The target is a helix-turn-helix domain-containing protein from Aliarcobacter.

Target sequence: MQTIKTKSQTEQIKEWLEDGLPLTRIEAYNQGFGLNLPARINELKKQGLKIDWEPVEGSRERRYFLIGKNNNAK

Starting antibody Fv, with each chain numbered sequentially: VH: QVQLVQSGAEVKKPGSSVKVSCKASGYTFRDYALHWVRQAPGQGLEWMGIIIIVFDRVYYNQRFKGRVTITADESTSTAYMELSSLRSEDTAVYYCARQDHDSQSLDYWGQGTLVTVSS VL: DIVMTQTPLSLSVTPGQPASISCRSSQSLLDDEGEDMLHWYLQKPGQSPQLLIYKASNRASGVPDRFSGSGSGTDFTLKISRVEAEDVGVYYCMQVLQHPITFGQGTKLEIK

Co-folded model of the target and the binder:
């Protein structure tokens, strides 16, 4: 019997970005990832994800995208 | 240490093209966007465009009317800016500059490349 | 395009005295996270521009504490508390809120 585990907003956003998809605050809201995308992005950066962003034409939003992960190996 | 080293000065005729290179070292080249900015003699700074290297995505300043082509070669950690149909008013120092991830500031600049367009 | 307007365009300062440079944008530079997408650069004679202040008020690494930035929205100020000879050059503000990226006209700082 498996325990059903609810994914956190941070885990959902991580999977979205790892699929190569960019993400704005509006899209995160529409996908049910919550209202605080910047906080989730900061948490992911602390986990070692390299995340950059670009401006959105006609908007004040950031469009975040994954560039890679920090490598623990030397 | 982060370094951006640009190709040498060029003298060109009107109507020709120039391709300026910008070789990066001291960081993971594909992880950082690079900008091209020019400065005519005695004038201010003018943004030409940006390449987001990880996606090979380029945005141009429309003032150049499609005369600018920005590319990158990850195998050599080198970005290029090509300006075609040169005019005398294209005489300028051309800079490449690296964009910081969080602030989007231009935290490291190349030494600049003087391009002189004269008949 | 976001127009960036600097005042004054030229400034002559006695060493040890303060200097202040204004930058105004044609529209607010606050992004949807409440950060001002405005940076300041110094171009010393014969050199490439160098970053001084990012996001309106944060000093870049290695920049002396006599440099400070303030302001928000459309009005920004760069201050030098005590001008030194090495501060000579042209100061630029730059917005990164939207493409095309735009700069102020520059403010030339000279020692008198």
């Amino acid at each position: 019997m498996q325990t059903i585990k609810t994914k956190s907003q941070t885990e959902q956003i991580k999977e979205w970005l790892e699929d190569g998809l960019p993400l704005t605050r509006i899209e995160a809201y529409n996908q049910g990832f919550g209202l605080n995308l910047p906080a989730r992005i900061n948490e992911l950066k602390k986990q070692g994800l390299k995340i950059d962003w670009e401006p959105v034409e006609g908007s004040r939003e950031r469009r975040y995208f994954l560039i890679g992960k920090n490598n623990n190996a030397k | 240490q982060v370094q951006l080293v640009q190709s040498g000065a060029e003298v060109k005729k009107p109507g020709s093209s120039v391709k300026v290179s910008c070789k990066a070292s001291g960081y993971t080249f594909r992880d950082y966007a690079l900008h091209w900015v020019r400065q005519a003699p005695g004038q201010g700074l003018e943004w030409m465009g940006i390449i987001i290297i990880v996606f090979d995505r380029v945005y141009y300043n429309q003032r150049f009317k499609g005369r600018v082509t920005i590319t990158a070669d990850e195998s050599t950690s080198t970005a290029y800016m090509e300006l075609s149909s040169l005019r005398s008013e294209d005489t300028a120092v051309y800079y490449c500059a690296r964009q910081d991830h969080d602030s989007q500031s231009l935290d490291y600049w190349g030494q600049g490349t003087l391009v002189t367009v004269s008949s | 395009d976001i127009v960036m307007t600097q005042t004054p365009l030229s400034l002559s300062v006695t060493p040890g005295q303060p200097a202040s440079i204004s930058c105004r944008s044609s529209q607010s530079l606050l992004d949807d996270e409440g950060e001002d997408m405005l940076h300041w650069y110094l171009q010393k004679p014969g050199q490439s521009p160098q970053l001084l202040i990012y996001k309106a008020s944060n000093r870049a690494s290695g920049v002396p504490d006599r440099f400070s930035g303030s302001g928000s929205g459309t009005d920004f100020t760069l201050k030098i508390s005590r001008v030194e000879a090495e501060d000579v050059g042209v100061y630029y503000c730059m917005q990164v809120l939207q493409h095309p990226i735009t700069f102020g006209q520059g403010t030339k700082l000279e020692i008198k």

All structures and binding effects described here are computed by a model, not measured.

What happens when heavy-chain F55K and D102E are combined with light-chain D32S and L97F? Heavy-chain Phe55 rests on target Phe65, and Asp102 makes a backbone hydrogen bond to target Trp53. Light-chain Asp32 forms a salt bridge with target Arg25 and lies along Arg60 and Glu61, while light-chain Leu97 grazes target Pro55 and Arg60.

Prediction: Little changes, and the starting design remains the baseline. Heavy-chain Lys55 and Glu102 gain salt bridges to target Glu54 and Lys45, respectively, and light-chain Phe97 meets target Arg60. Losing the target Arg25 bridge and a hydrogen bond from light-chain Ser28 may offset these additions.

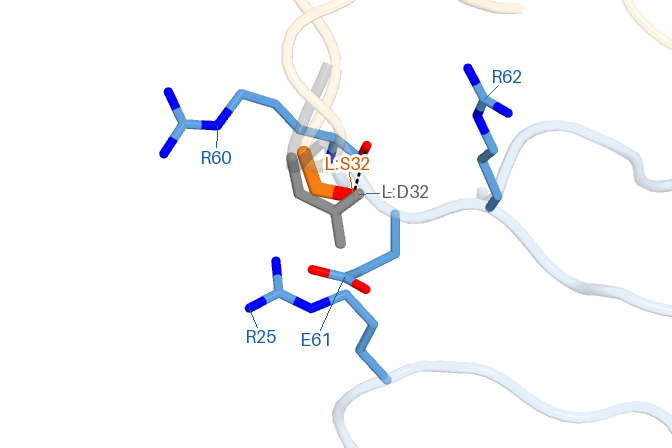
Light-chain D32S beside target Arg25, Arg60, Glu61 and Arg62, with the old side chain gray, the new one orange and the target blue. Dashes in these pictures mark polar contacts in a single prediction; the text goes by what most predictions agree on, which may be fewer bonds.

What does light-chain H99Y do? The histidine, in CDR-L3, sits against target Pro55.

Prediction: The calculation has no clear preference, so the baseline stays. Tyrosine covers the same proline, suggesting that either ring serves here.

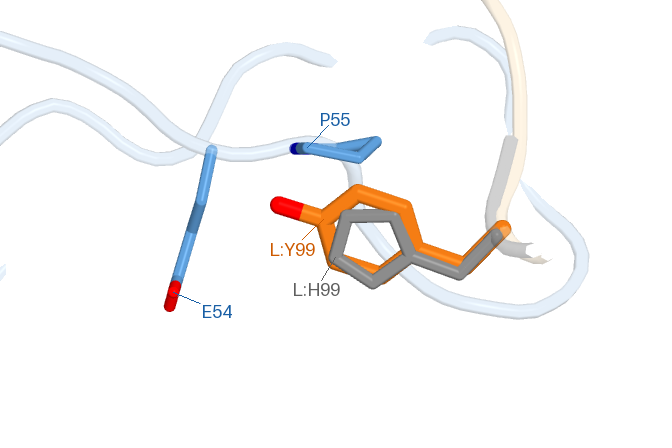
Light-chain H99Y with target Glu54 and Pro55.

How does heavy-chain F55L fare? This CDR-H2 phenylalanine leans on Phe65, in a strand of the target.

Prediction: The mutant is a better predicted binder and becomes the baseline. Leucine keeps the hydrophobic contact with target Phe65. The smaller side chain may fit more comfortably, though the contacts alone do not explain the gain.

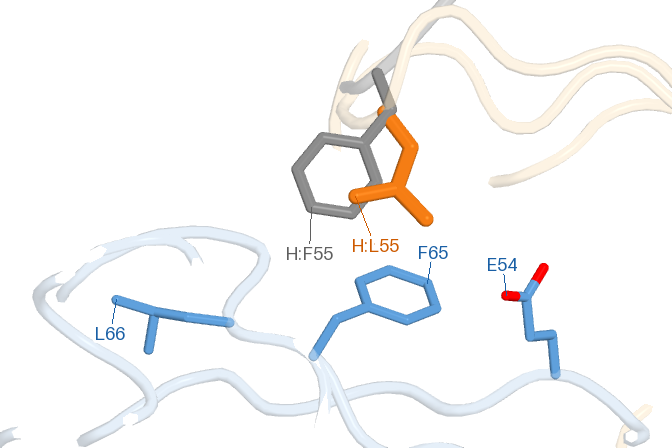
Heavy-chain F55L with target Glu54, Phe65 and Leu66.

What about heavy-chain R57K and H101T with light-chain D32S and H99R? Heavy-chain Arg57 pairs with target Glu54, and His101 lies against target Asp52 and Ile67. Light-chain Asp32 bridges to target Arg25, and His99 touches target Pro55.

Prediction: Expected affinity is about the same, and nothing is carried forward. Heavy-chain Lys57 and light-chain Arg99 both pair with target Glu54, but heavy-chain Thr101 misses target Ile67. Light-chain Ser32 trades target Arg25 for a hydrogen bond to Glu61. The gains and losses may cancel.

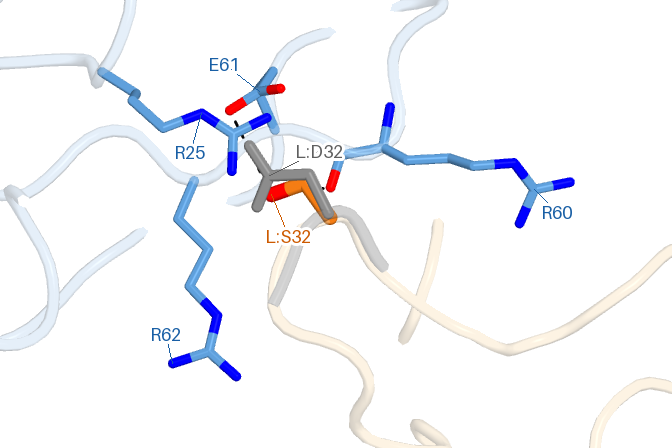
Light-chain D32S with target Arg25, Arg60, Glu61 and Arg62.

What follows from heavy-chain V54Y? The valine contacts a hydrophobic patch formed by target Phe65 and Ile67.

Prediction: This substitution is disfavored by the calculation, and valine stays. Tyrosine keeps both neighbors and adds a hydrogen bond to target Asp52. Its bulk, or the cost of shielding that carboxylate from water, may outweigh the new bond.

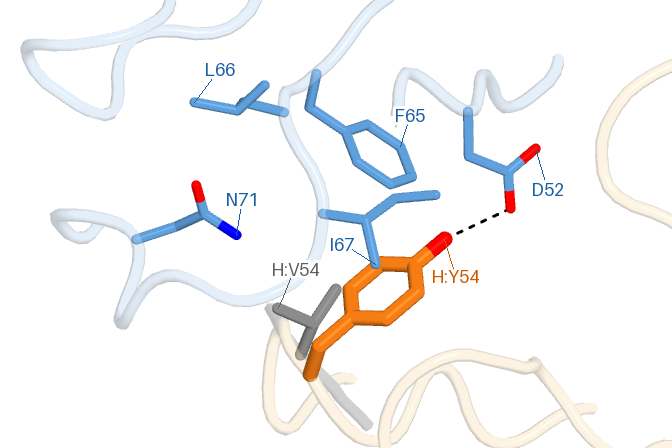
Heavy-chain V54Y with target Asp52, Phe65 and Ile67.

How do heavy-chain Y59G and D102S behave alongside light-chain E35R and L97P? Heavy-chain Tyr59 touches and hydrogen-bonds to target Glu54. The others only brush the target: heavy-chain Asp102 at Trp53, light-chain Glu35 at Arg62, and light-chain Leu97 at Pro55 and Arg60.

Prediction: The result is a large predicted loss, and the mutant is dropped. Heavy-chain Gly59 cannot reach target Glu54, and light-chain Arg35 brings positive charge near target Lys45 and Arg62. Heavy-chain Asp31 also loses its bridge to target Lys50, and light-chain Asp32 releases target Arg60. Repulsion and altered loop shapes could both contribute.

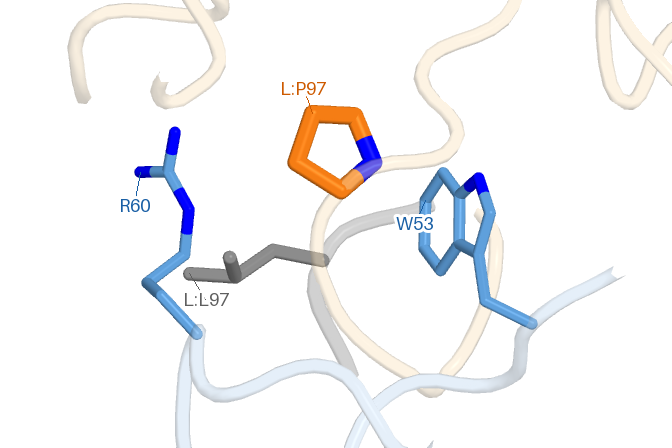
Light-chain L97P with target Trp53 and Arg60.

What comes of heavy-chain R30S and R57K plus light-chain D32T and D36N? Heavy-chain Arg30 skims target Ile67, and Arg57 pairs with target Glu54. Light-chain Asp32 pairs with target Arg25, while Asp36 has no lasting target contact.

Prediction: This is a much poorer predicted binder, so the baseline holds. Light-chain Thr32 keeps the backbone bonds but loses the salt bridge. Serine mutants lose that bridge without an overall penalty, so the contacts leave this drop unexplained. Threonine's branching or light-chain D36N might disturb CDR-L1.

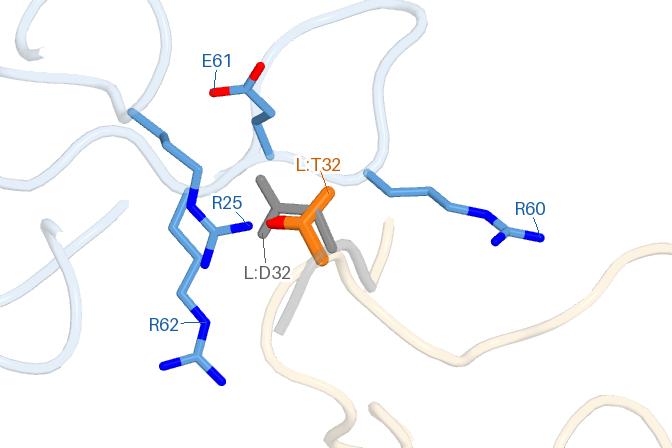
Light-chain D32T with target Arg25, Arg60, Glu61 and Arg62.

And heavy-chain R30N and R57K with light-chain E35D and H99Y? Heavy-chain Arg30 grazes target Ile67, and Arg57 bridges to target Glu54. Light-chain Glu35 hardly reaches target Arg62, and His99 rests on target Pro55.

Prediction: The combination is expected to enhance affinity, and all four substitutions enter the baseline. Light-chain Asp35 forms a salt bridge with target Arg62, and heavy-chain His101 gains a backbone hydrogen bond to target Trp53. Heavy-chain Lys57 and light-chain Tyr99 keep their predecessors' partners, while heavy-chain Asn30 makes no stable contact. The shorter acid may place its charge better, but no mutant isolates that effect.

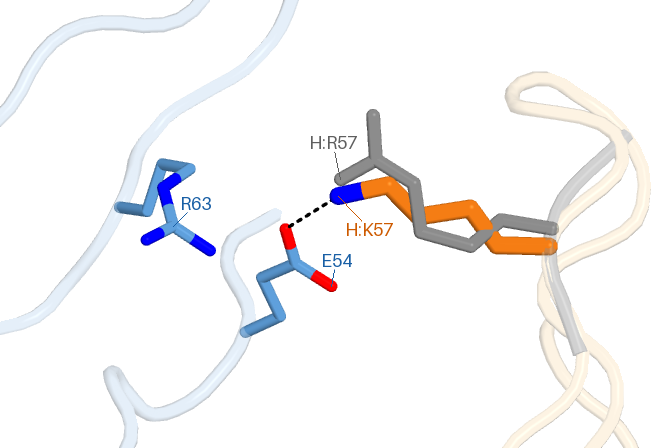
Heavy-chain R57K with target Glu54 and Arg63.

What does light-chain D32S do alone? The aspartate pairs with target Arg25 and bonds backbone to backbone with target Arg60, but sits near the like charge of target Glu61.

Prediction: Computed binding is essentially unchanged, and aspartate is retained. Serine keeps the backbone bond to target Arg60, gives up Arg25 and hydrogen-bonds to Glu61. Removing the charge probably removes an attraction and a repulsion together.

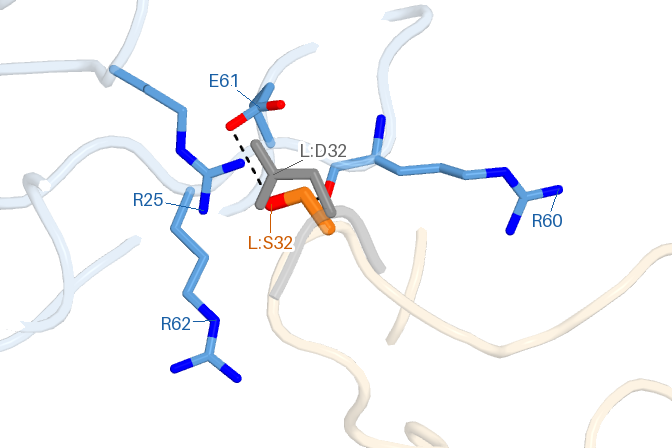
Light-chain D32S near target Arg25, Arg60, Glu61 and Arg62.

How does heavy-chain D102E compare with the baseline? This CDR-H3 aspartate makes only glancing contact with target Lys45 and Trp53.

Prediction: The two come out about level, and the baseline is kept. Glutamate finds no steady partner, consistent with a peripheral side chain. Nearby heavy-chain His101 and Gln104 lose hydrogen bonds to target Trp53 at no evident cost.

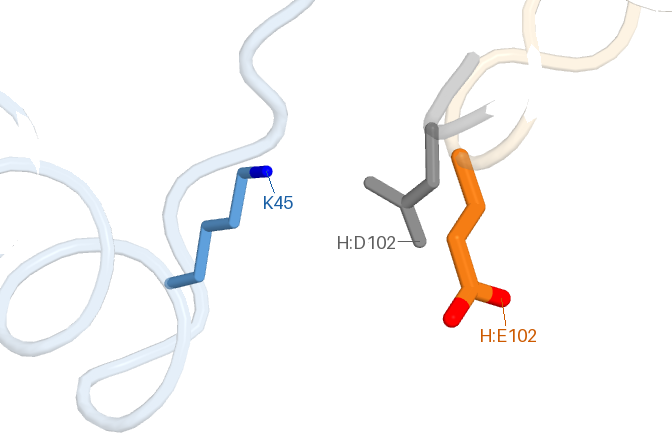
Heavy-chain D102E with target Lys45.

What if heavy-chain K57R joins light-chain D32Q, E33D and D35Q? Heavy-chain Lys57 pairs with target Glu54, and light-chain Asp32 holds target Arg25 and Arg60. Light-chain Glu33 and Asp35 both bridge to target Arg62, with Glu33 also hydrogen-bonding to target Tyr64.

Prediction: The calculation strongly disfavors this mutant, which is set aside. Heavy-chain Arg57 and light-chain Asp33 keep their salt bridges, but Asp33 loses target Tyr64. Light-chain Gln32 shifts to target Arg62 and Tyr64, and light-chain Gln35 disengages. Disruption of the acidic CDR-L1 network is the likely cause.

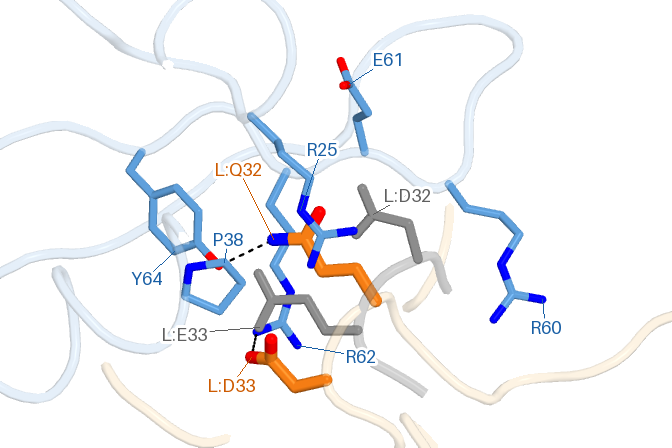
Light-chain D32Q and E33D with target Arg25, Pro38, Arg60, Arg62 and Tyr64.

What is the effect of heavy-chain T28I? This CDR-H1 threonine has no consistent contact with the target.

Prediction: Neither a gain nor a loss is predicted, and threonine remains. Isoleucine just brushes target Lys50, probably too lightly for its hydrophobic surface to matter.

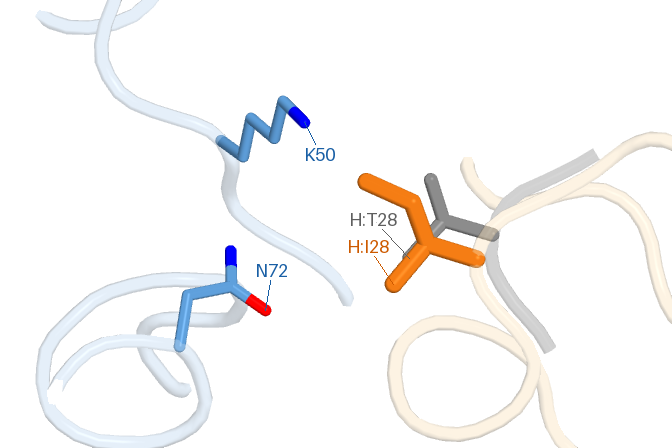
Heavy-chain T28I with target Lys50 and Asn72.

How does light-chain M37W turn out? The methionine lies against the ring of target Trp53.

Prediction: It is expected to reduce affinity sharply, so methionine stays. Tryptophan touches both Trp53 and Arg62 on the target. However, light-chain Asp32 loses its bridge to target Arg25, and heavy-chain His101 and Gln104 lose hydrogen bonds to target Trp53 and Asp52, respectively. The rigid ring may push the partners out of alignment where flexible methionine adapts.

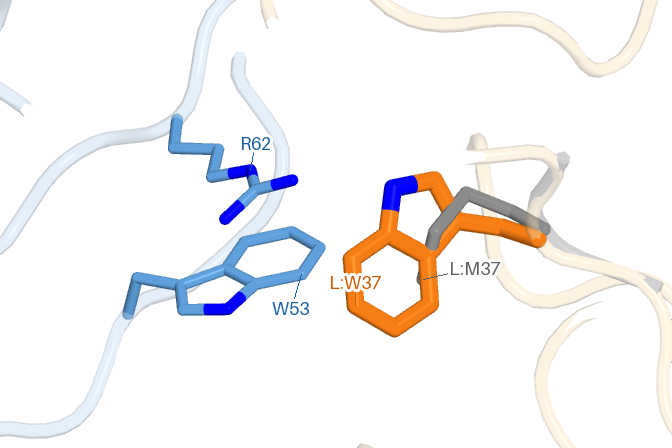
Light-chain M37W with target Trp53 and Arg62.

What about light-chain L29D? The leucine has only a slight contact with target Arg60.

Prediction: Modelled binding hardly moves, and the baseline carries on. Aspartate is just as marginal a neighbor of target Arg60, suggesting that extra negative charge needs a well-placed partner to help.

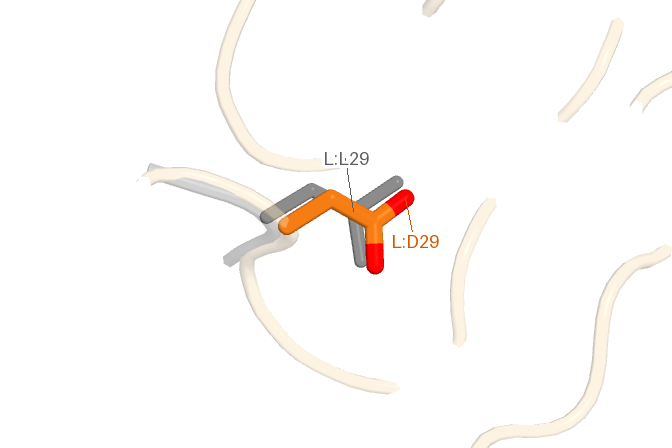
Light-chain L29D, with no target residue near enough to draw.

What happens with heavy-chain Q104Y? This CDR-H3 glutamine hydrogen-bonds to target Asp52 and to the backbone of target Trp53, and also rests against that tryptophan.

Prediction: The predicted loss is severe, and glutamine is kept. The model cannot place the mutant reliably on the target, so its contacts are unknown. Tyrosine is plausibly too bulky and unable to reproduce the amide's bonding.

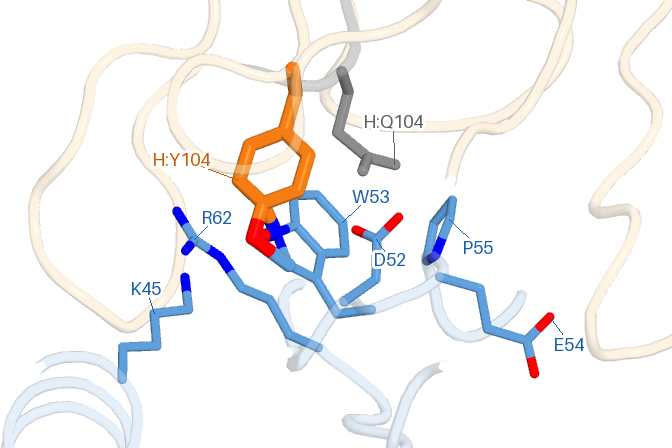
Heavy-chain Q104Y with target residues including Asp52, Trp53 and Glu54.

How do heavy-chain I52E and Q104L fare with light-chain D32Y and E33A? Heavy-chain Ile52 contacts target Glu54 and Phe65, and Gln104 bonds to target Asp52 and Trp53. Light-chain Asp32 and Glu33 pair with target Arg25 and Arg62, respectively.

Prediction: The mutant is a far poorer predicted binder and is discarded. No trustworthy binding arrangement emerges. Placing an acid beside target Glu54 while removing polar partners elsewhere could explain this, though the effects cannot be separated.

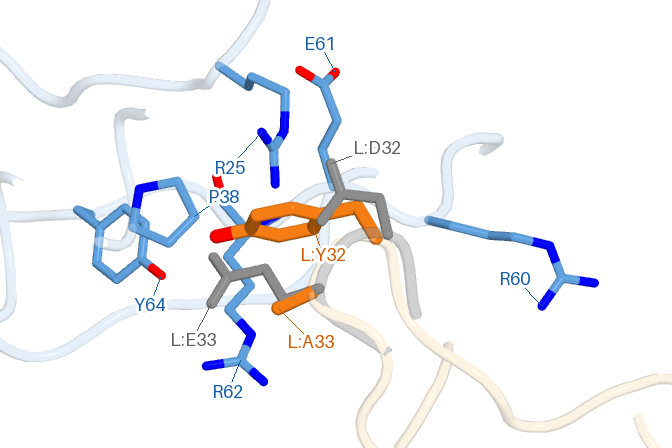
Light-chain D32Y and E33A, overlaid on the earlier design's pose, with target Arg25, Arg60, Arg62 and Tyr64.

What results from heavy-chain L55V and Q104F with light-chain E33W and L97Y? Heavy-chain Leu55 touches target Phe65, and Gln104 engages target Asp52 and Trp53. Light-chain Glu33 contacts target Pro38, Arg62 and Tyr64, while light-chain Leu97 skims target Pro55 and Arg60.

Prediction: These substitutions are heavily disfavored by the calculation, leaving the baseline in place. The docking is again too uncertain to read. An aromatic at heavy-chain position 104 echoes Q104Y, and losing the light-chain acid may add to the cost.

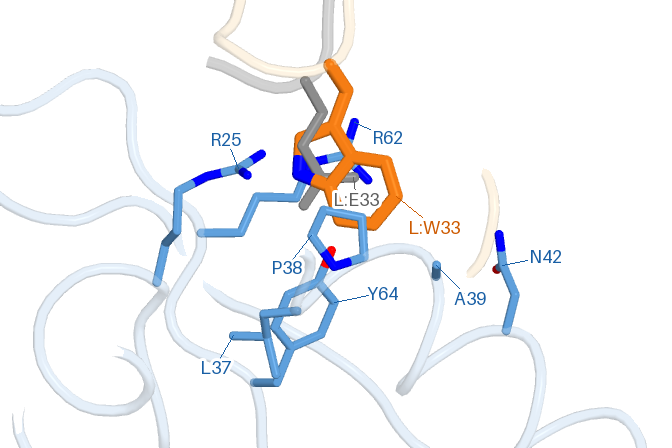
Light-chain E33W, overlaid on the earlier design's pose, with target Pro38, Arg62 and Tyr64.

The best design overall carries heavy-chain R30N, F55L and R57K with light-chain E35D and H99Y. It is a far better predicted binder than the start, with moderate confidence in its modelled interface.

Final sequence: VH: QVQLVQSGAEVKKPGSSVKVSCKASGYTFNDYALHWVRQAPGQGLEWMGIIIIVLDKVYYNQRFKGRVTITADESTSTAYMELSSLRSEDTAVYYCARQDHDSQSLDYWGQGTLVTVSS VL: DIVMTQTPLSLSVTPGQPASISCRSSQSLLDDEGDDMLHWYLQKPGQSPQLLIYKASNRASGVPDRFSGSGSGTDFTLKISRVEAEDVGVYYCMQVLQYPITFGQGTKLEIK

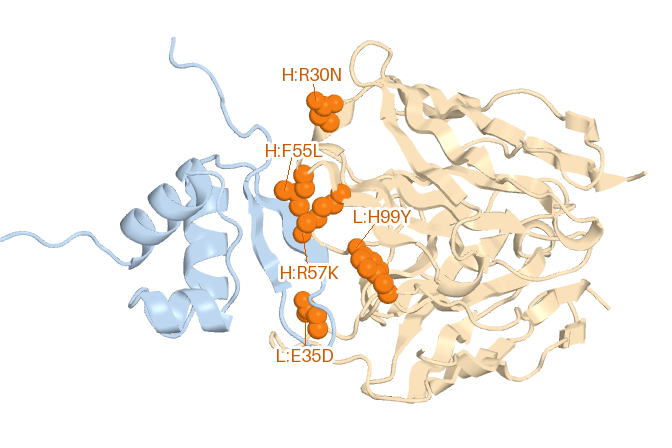
The final complex, with the target pale blue, the binder pale orange and side chains that differ from the start as orange spheres.

Against this target, the predictions favor a well-positioned acidic CDR-L1. Light-chain Asp31, Glu33 and Asp35 gather around target Arg62, while the loop's backbone holds target Arg60. Light-chain position 32 accepts aspartate or serine, so its bridge to target Arg25 appears replaceable. Threonine, glutamine and tyrosine there occur only in strongly disfavored combinations.

Along the target strand from Asp52 to Pro55, the predictions favor the hydrogen-bonding amide of heavy-chain Gln104 and flexible light-chain Met37 against target Trp53. Heavy-chain Lys57 and Tyr59 offer target Glu54 a positive charge and a hydroxyl, and either histidine or tyrosine at light-chain position 99 covers target Pro55. Around target Phe65, modest aliphatic side chains are preferred, as in heavy-chain Ile52, Val54 and Leu55.

The calculations argue against large aromatics at heavy-chain positions 54 and 104 and light-chain position 37. Less directly, they also argue against removing or reversing the negative charges facing target Arg62. Added contacts alone do not bring a predicted gain, and side chains that fit while preserving the surrounding polar network tend to fare best.